# Fitting a nanobody to a bacterial MaoC-like protein

A site built from helix and loop, with aromatic and aliphatic side chains set among glycines, poses two chemical problems at once. Its nonpolar groups offer surface to bury, while its exposed peptide groups need hydrogen-bond partners if they are taken out of water. The target here, a bacterial MaoC-like domain-containing protein, presents such a site to a nanobody (VHH). All structures and binding outcomes described below come from computation, and none has been measured.

Target sequence: MAVTWDQVQEGQELPVLKKNCTTQQLVQWAAGSGDFYQIHYDKDFAIGTGLKGIIVHGALKNAFLGQLVHDWVGNNARIQKYGCSYRGMDYPNEDILCKGVVTKKYEEGGNKLVDLNVWTETADGNKTTPGTATVVFN

Starting nanobody: QVQLVESGGGLVQPRGSLRLSCAASGFTISTYDMSWYRQAPGKEREMVSTIFRGDGLENYSDSVKGRFTISRDNAKNTVYLHMNSLKPEDTAVYYCNAPHYKDIPWGQGTQVTVSS

Predicted structure:
């Protein structure tokens, strides 16, 4: 159920969005996005760079964080600002936990705004994709 | 002509720091994954760290994770290795290379010696 403005509290955690990508899903993302960088589909290539195997696209994890926020606010708000950094590797067939926390609830220029920290992390708690978002409530 | 020139090595005490540089010419480093390697006497050359093309994702071997930082300056066409908390086992000749650029000659490397 989408959160309303009155329900938002600073420090509130968003519902966790759990993702787990197959290698086939990475191929589908590559085809749809046009990102054919070989670390995402060629295991020998990825190992040659020091990785243990192919890795999930940064842009796909970015999209997962966008979904995390949208699932939380639904049609009650829109994303005004959103960005993330790619700090670690996520591998296919391993859980990616998408998490968020409300850092600020405020009004500015007649707008109802909420700032968020959002990130992906591995099952053992390593943050791989930290980011921030701002949503504007209706 | 493709060339890689490593510099910045030296003699340092344990827990000390050094910054290594890898100046590239003949190609644009931002379009390739760039790696640091090291070779201690009597050992095989091993990969230490990689900085990936595009968004600059970084990978580190377990032996240096948390102590070393790889970076690059695209305007200077240069890759760096910032080494902190150095240990005697970090003593080696350090090299940079592009693991997927065909036939880049290895440079001479730069010697790092950590006193025991």
């Amino acid at each position: 159920m989408a959160v309303t403005w009155d329900q938002v509290q600073e420090g509130q955690e968003l519902p966790v969005l759990k993702k787990n990508c197959t290698t086939q899903q990475l191929v589908q993302w590559a085809a749809g996005s046009g990102d054919f960088y070989q670390i995402h589909y060629d295991k020998d290539f990825a190992i040659g760079t020091g990785l243990k195997g192919i890795i999930v696209h940064g842009a796909l994890k970015n999209a997962f964080l966008g979904q995390l926020v949208h699932d939380w606010v639904g049609n009650n708000a829109r994303i005004q600002k959103y960005g993330c950094s790619y700090r670690g590797m996520d591998y296919p067939n391993e859980d990616i936990l998408c998490k968020g926390v409300v850092t600020k609830k405020y009004e500015e220029g007649g707008n109802k705004l909420v700032d968020l920290n959002v990130w992906t992390e591995t099952a053992d708690g390593n943050k791989t994709t930290p980011g921030t978002a701002t949503v504007v409530f209706n | 002509q493709v060339q890689l020139v490593e510099s910045g090595g030296g003699l340092v005490q344990p827990r000390g720091s050094l910054r290594l540089s890898c100046a590239a010419s003949g190609f644009t480093i931002s379009t390739y994954d760039m790696s640091w390697y090291r070779q201690a006497p009597g050992k095989e050359r091993e990969m230490v760290s990689t900085i990936f093309r595009g968004d600059g994702l970084e990978n580190y071997s377990d032996s240096v994770k948390g102590r070393f930082t790889i970076s690059r300056d695209n305007a200077k066409n240069t890759v760096y290795l910032h080494m902190n908390s150095l240990k005697p086992e970090d003593t080696a000749v350090y090299y940079c290379n592009a693991p997927h650029y065909k036939d880049i000659p290895w440079g001479q490397g730069t010697q790092v010696t950590v006193s025991s």

Residues are numbered sequentially along each chain, without an antibody numbering scheme. In the starting model, CDR2 supplies most of the interface. Binder F52 lies against target I39, T49 and L51, binder T50 and N59 hydrogen bond to the target backbone, and binder D55 and L57 meet the target loop running from Y86 to M89. Target Y37 is met by binder R53 and by D33 of CDR1, target T49 also by framework residue M47, and target F45 by H100 of CDR3. Each mutant is made from, and compared with, the best design so far, called the template.

(1) Replacement H100S, in CDR3, makes predicted affinity fall sharply. The histidine rests against target F45 and hydrogen bonds to its backbone, whereas the serine mutant cannot be placed on the target with confidence. Serine may be too short to reach the same partner, although there is no dependable structure in which to check this.

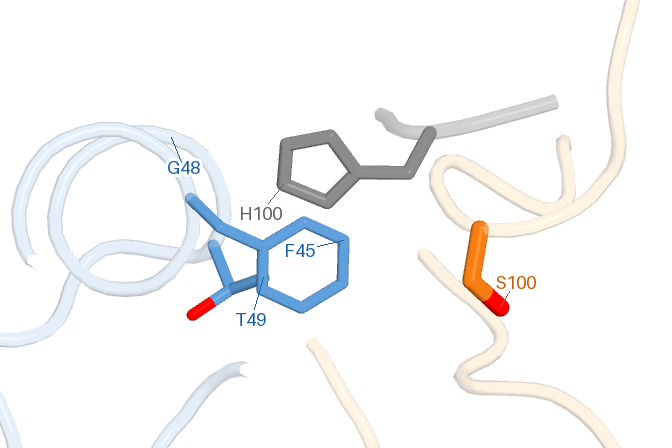
Binder replacement H100S, with the old side chain in gray, the new one in orange, and target F45, G48 and T49 in blue. In every panel, a dashed line is a polar contact in that particular model; the text goes by what most predictions agree on, which may be fewer bonds.

(2) The neighboring replacement, P99F, is strongly disfavored by the calculation. The proline only grazes target G48 and T49, yet with phenylalanine no reliable binding arrangement emerges. A large, wholly nonpolar ring may be hard to accommodate beside this helix, but the light original contacts do not establish the cause.

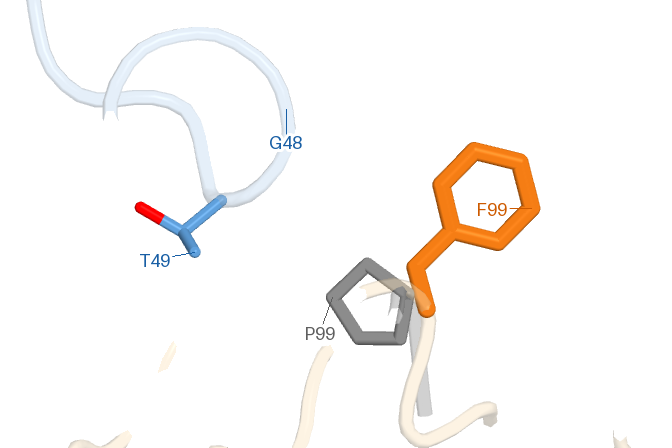
Binder replacement P99F beside target G48 and T49.

(3) In CDR2, N59T is predicted to weaken binding. Asparagine hydrogen bonds to the backbone of target G50 and lies against target L51 and M89, while threonine keeps no consistent contact. Both residues are polar, but the threonine hydroxyl sits closer to its own main chain and probably cannot span the gap.

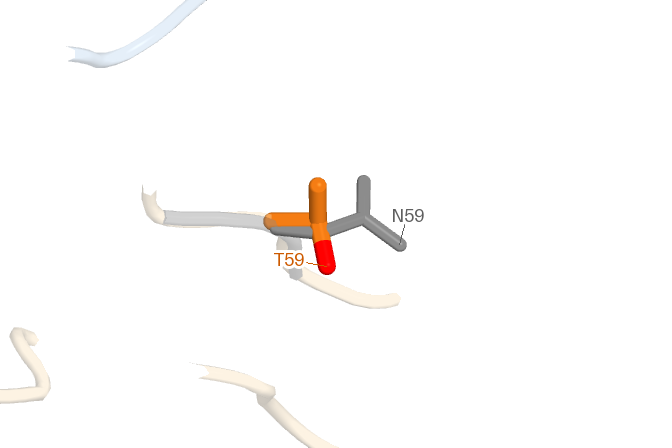
Replacement N59T, with the old binder laid onto the new pose and no target residue near enough to be drawn.

(4) With D55F, also in CDR2, predicted affinity rises. Both side chains lie against target Y86, so the partner stays the same while the chemistry of the contact changes. A carboxylate is costly to withdraw from water, and a nonpolar group is plausibly a better neighbor for the tyrosine ring. The D55F mutant becomes the template.

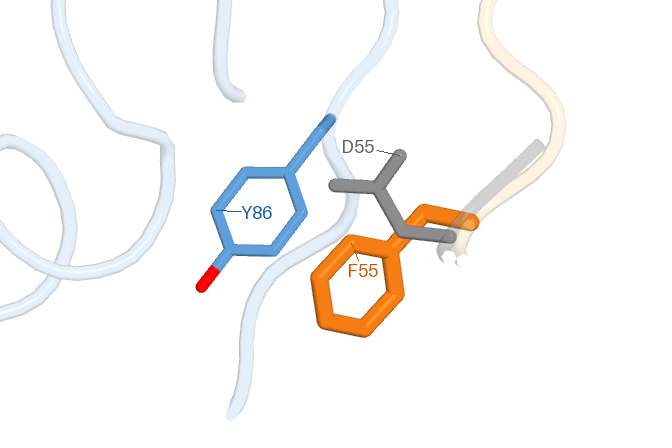
Binder replacement D55F beside target Y86.

(5) Replacement E58T leaves predicted affinity about where it was. Glutamate and threonine alike only brush target M89, which suggests that this CDR2 side chain contributes little to the interface. Removing a negative charge is evidently not a benefit everywhere in the loop, and the template keeps E58.

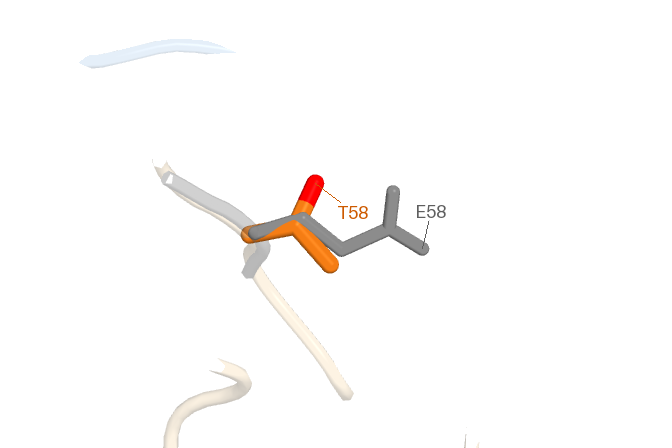
Binder replacement E58T, with no target residue close enough to be shown.

(6) The N59Y mutant is expected to be a weaker binder than the template. Tyrosine rests against target G50, but it gives up both the hydrogen bond to that residue's backbone and the contact with target M89. The likely lesson is that covering a peptide group with a ring does not substitute for pairing it with a well-placed amide.

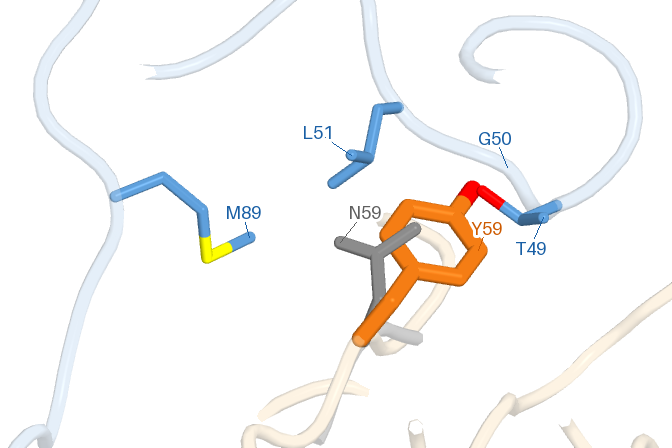
Binder replacement N59Y with target T49, G50, L51 and M89.

(7) Replacement T50A, in CDR2, is predicted to weaken binding greatly. Binder T50 sits against target T49 and hydrogen bonds to its backbone, and with alanine the calculation finds no trustworthy placement for the nanobody. The threonine appears to act as an anchor, though alanine removes a hydroxyl and a methyl group together, so their contributions cannot be separated.

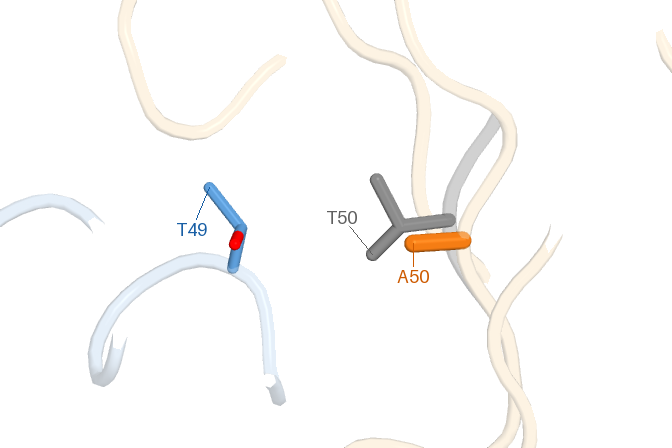
Binder replacement T50A beside target T49.

(8) The calculation is essentially indifferent to F55V. Valine preserves the contact with target Y86, although binder L57 loses touch with target M89. Since a small aliphatic group does about as well as a ring, the earlier gain at this position probably reflects the exchange of a charged side chain for a nonpolar one more than any aromatic stacking. The template retains F55.

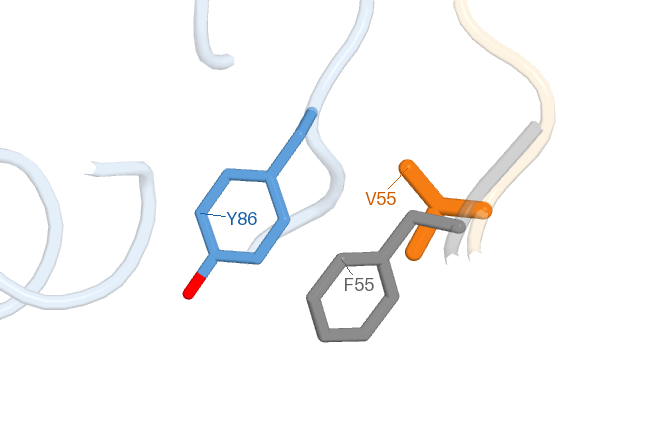
Binder replacement F55V next to target Y86.

(9) Predicted affinity falls steeply with H100Y. In the template, histidine touches target F45 and G48 and hydrogen bonds to the F45 backbone. Tyrosine still touches both and adds target D44, but its hydrogen bond moves to the D44 backbone, and binder M47 parts from target T49. The longer side chain may push the nanobody out of its preferred seat, so a new contact need not be a gain.

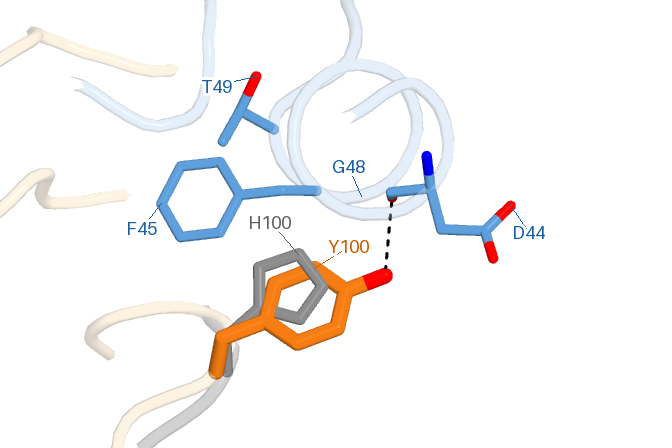
Binder replacement H100Y with target D44, F45, G48 and T49.

(10) The CDR2 replacement L57I is disfavored by the calculation. Leucine lies along target R87, G88 and M89, whereas isoleucine meets target Y86 and M89. The two are isomers of similar hydrophobicity, so shape is the probable cause: branching nearer the main chain may keep isoleucine from settling against the middle of this loop.

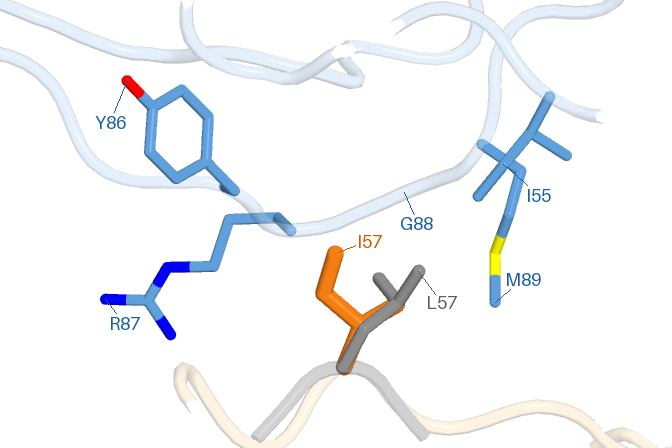
Binder replacement L57I with target I55, Y86, R87, G88 and M89.

(11) Replacement H100N is predicted to strengthen binding. Asparagine keeps the hydrogen bond to the backbone of target F45 and the contacts with target F45 and G48, while binder D33 gains a contact with target T49. An asparagine amide can place a nitrogen at about the same reach as the nearer ring nitrogen of histidine, and it may supply the same bond with less bulk. This mutant, carrying D55F/H100N, becomes the template.

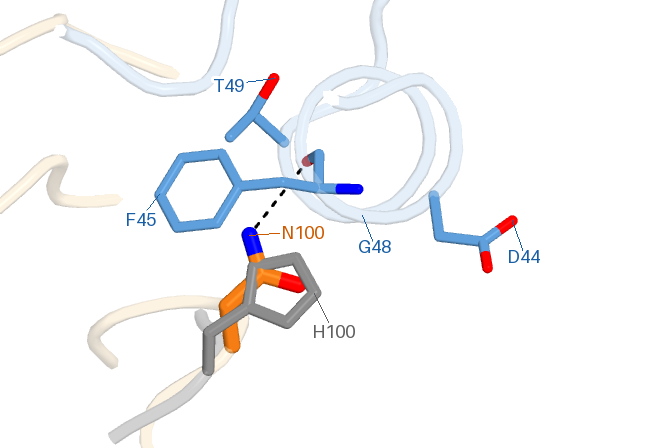
Binder replacement H100N with target D44, F45, G48 and T49.

(12) The Y101F mutant is expected to bind about as well as the template. This CDR3 tyrosine only skims target F45, and phenylalanine has no persistent contact, while binder T50 settles against target T49. The tyrosine hydroxyl seems to matter little, and the replacement is not carried forward.

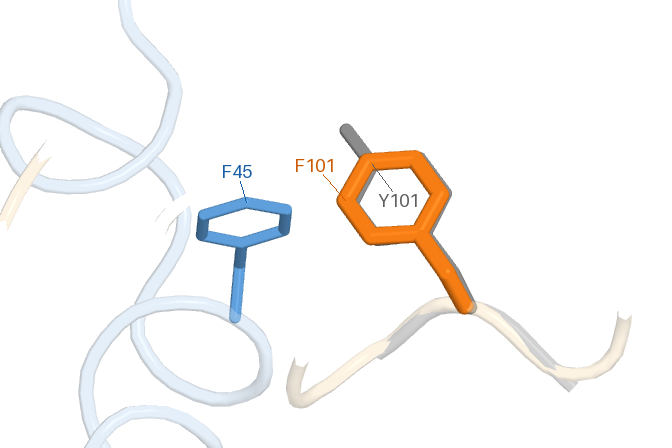
Binder replacement Y101F near target F45.

(13) With P99H, predicted affinity is little changed. Proline in the present template touches target T49, and histidine reaches target F45 as well. Binder T50, F52 and Y101 gain contacts with target T49, M89 and Q38, respectively. In exchange, binder D33 leaves target T49, binder N59 leaves target M89, and binder N100 loses its hydrogen bond to target F45. The gains and losses may roughly cancel. Proline is therefore not indispensable, but it stays in the template.

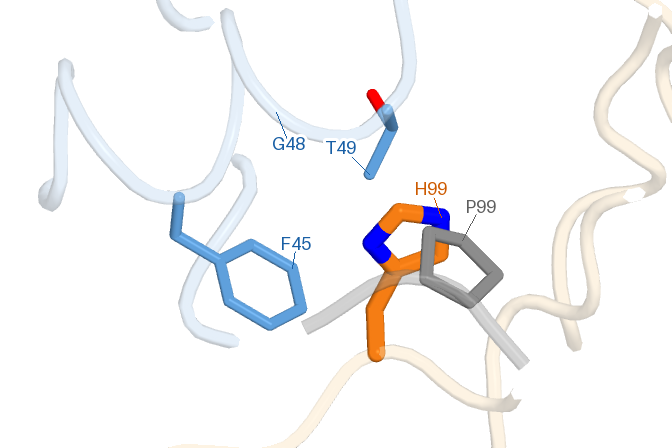
Binder replacement P99H with target F45, G48 and T49.

(14) Replacement F55W is neither favored nor disfavored by the calculation. Tryptophan lies against target Y86 as phenylalanine does, and binder N59 loses its contact with target M89. Nonpolar side chains of very different sizes thus perform alike here, which suggests a roomy position with little reward for extra surface. F55 is kept.

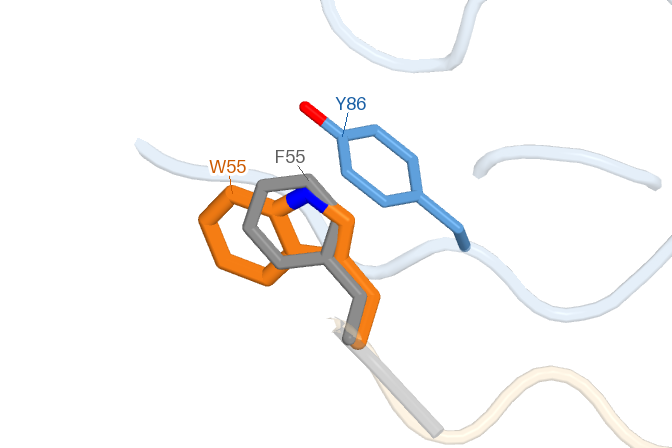
Binder replacement F55W beside target Y86.

(15) Predicted affinity holds roughly steady with N59Q. Glutamine retains the hydrogen bond to the backbone of target G50 and rests on that residue instead of target L51 and M89. Elsewhere, binder T50 gains contact with target T49, while binder L57 and N100 lose contact with target M89 and G48, respectively. Set beside the threonine and tyrosine mutants, this result points to the amide's hydrogen bond as the important feature. The template keeps N59.

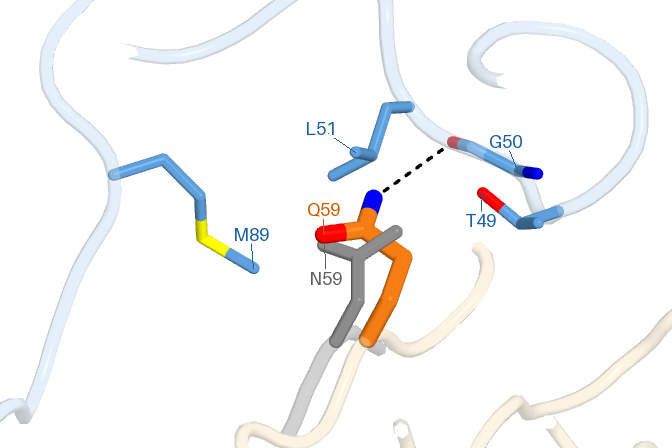
Binder replacement N59Q with target T49, G50, L51 and M89.

The best design overall is D55F/H100N. It is expected to be a much stronger binder than the starting nanobody, although its interface is predicted with only moderate confidence.

Final nanobody: QVQLVESGGGLVQPRGSLRLSCAASGFTISTYDMSWYRQAPGKEREMVSTIFRGFGLENYSDSVKGRFTISRDNAKNTVYLHMNSLKPEDTAVYYCNAPNYKDIPWGQGTQVTVSS

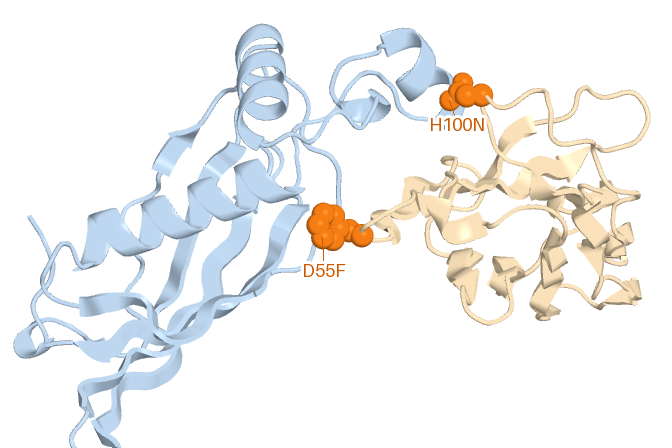
The whole final complex, with the target in pale blue, the binder in pale orange, and the side chains of D55F/H100N as orange spheres.

The predictions favor a binder that meets this target's exposed backbone with polar side chains of suitable reach. Binder position 50 does much better with threonine than alanine opposite target T49. Position 59 prefers an amide, either asparagine or glutamine, directed at target G50. Position 100, facing target F45, does best with asparagine and next best with histidine.

Around these hydrogen bonds, the predictions favor leucine at binder position 57, along target R87 to M89, and a nonpolar residue at position 55, against target Y86, where valine, phenylalanine and tryptophan serve about equally. Binder D33, M47, F52 and R53 also take part in the modelled interface, but their preferences are untested. Positions 58 and 101 tolerate the replacements tried.

The choices to avoid, by the same calculations, are aspartate at binder position 55, isoleucine at 57, phenylalanine at 99, and side chains that drop or redirect the hydrogen bonds to the target backbone: alanine at 50, threonine or tyrosine at 59, and serine or tyrosine at 100.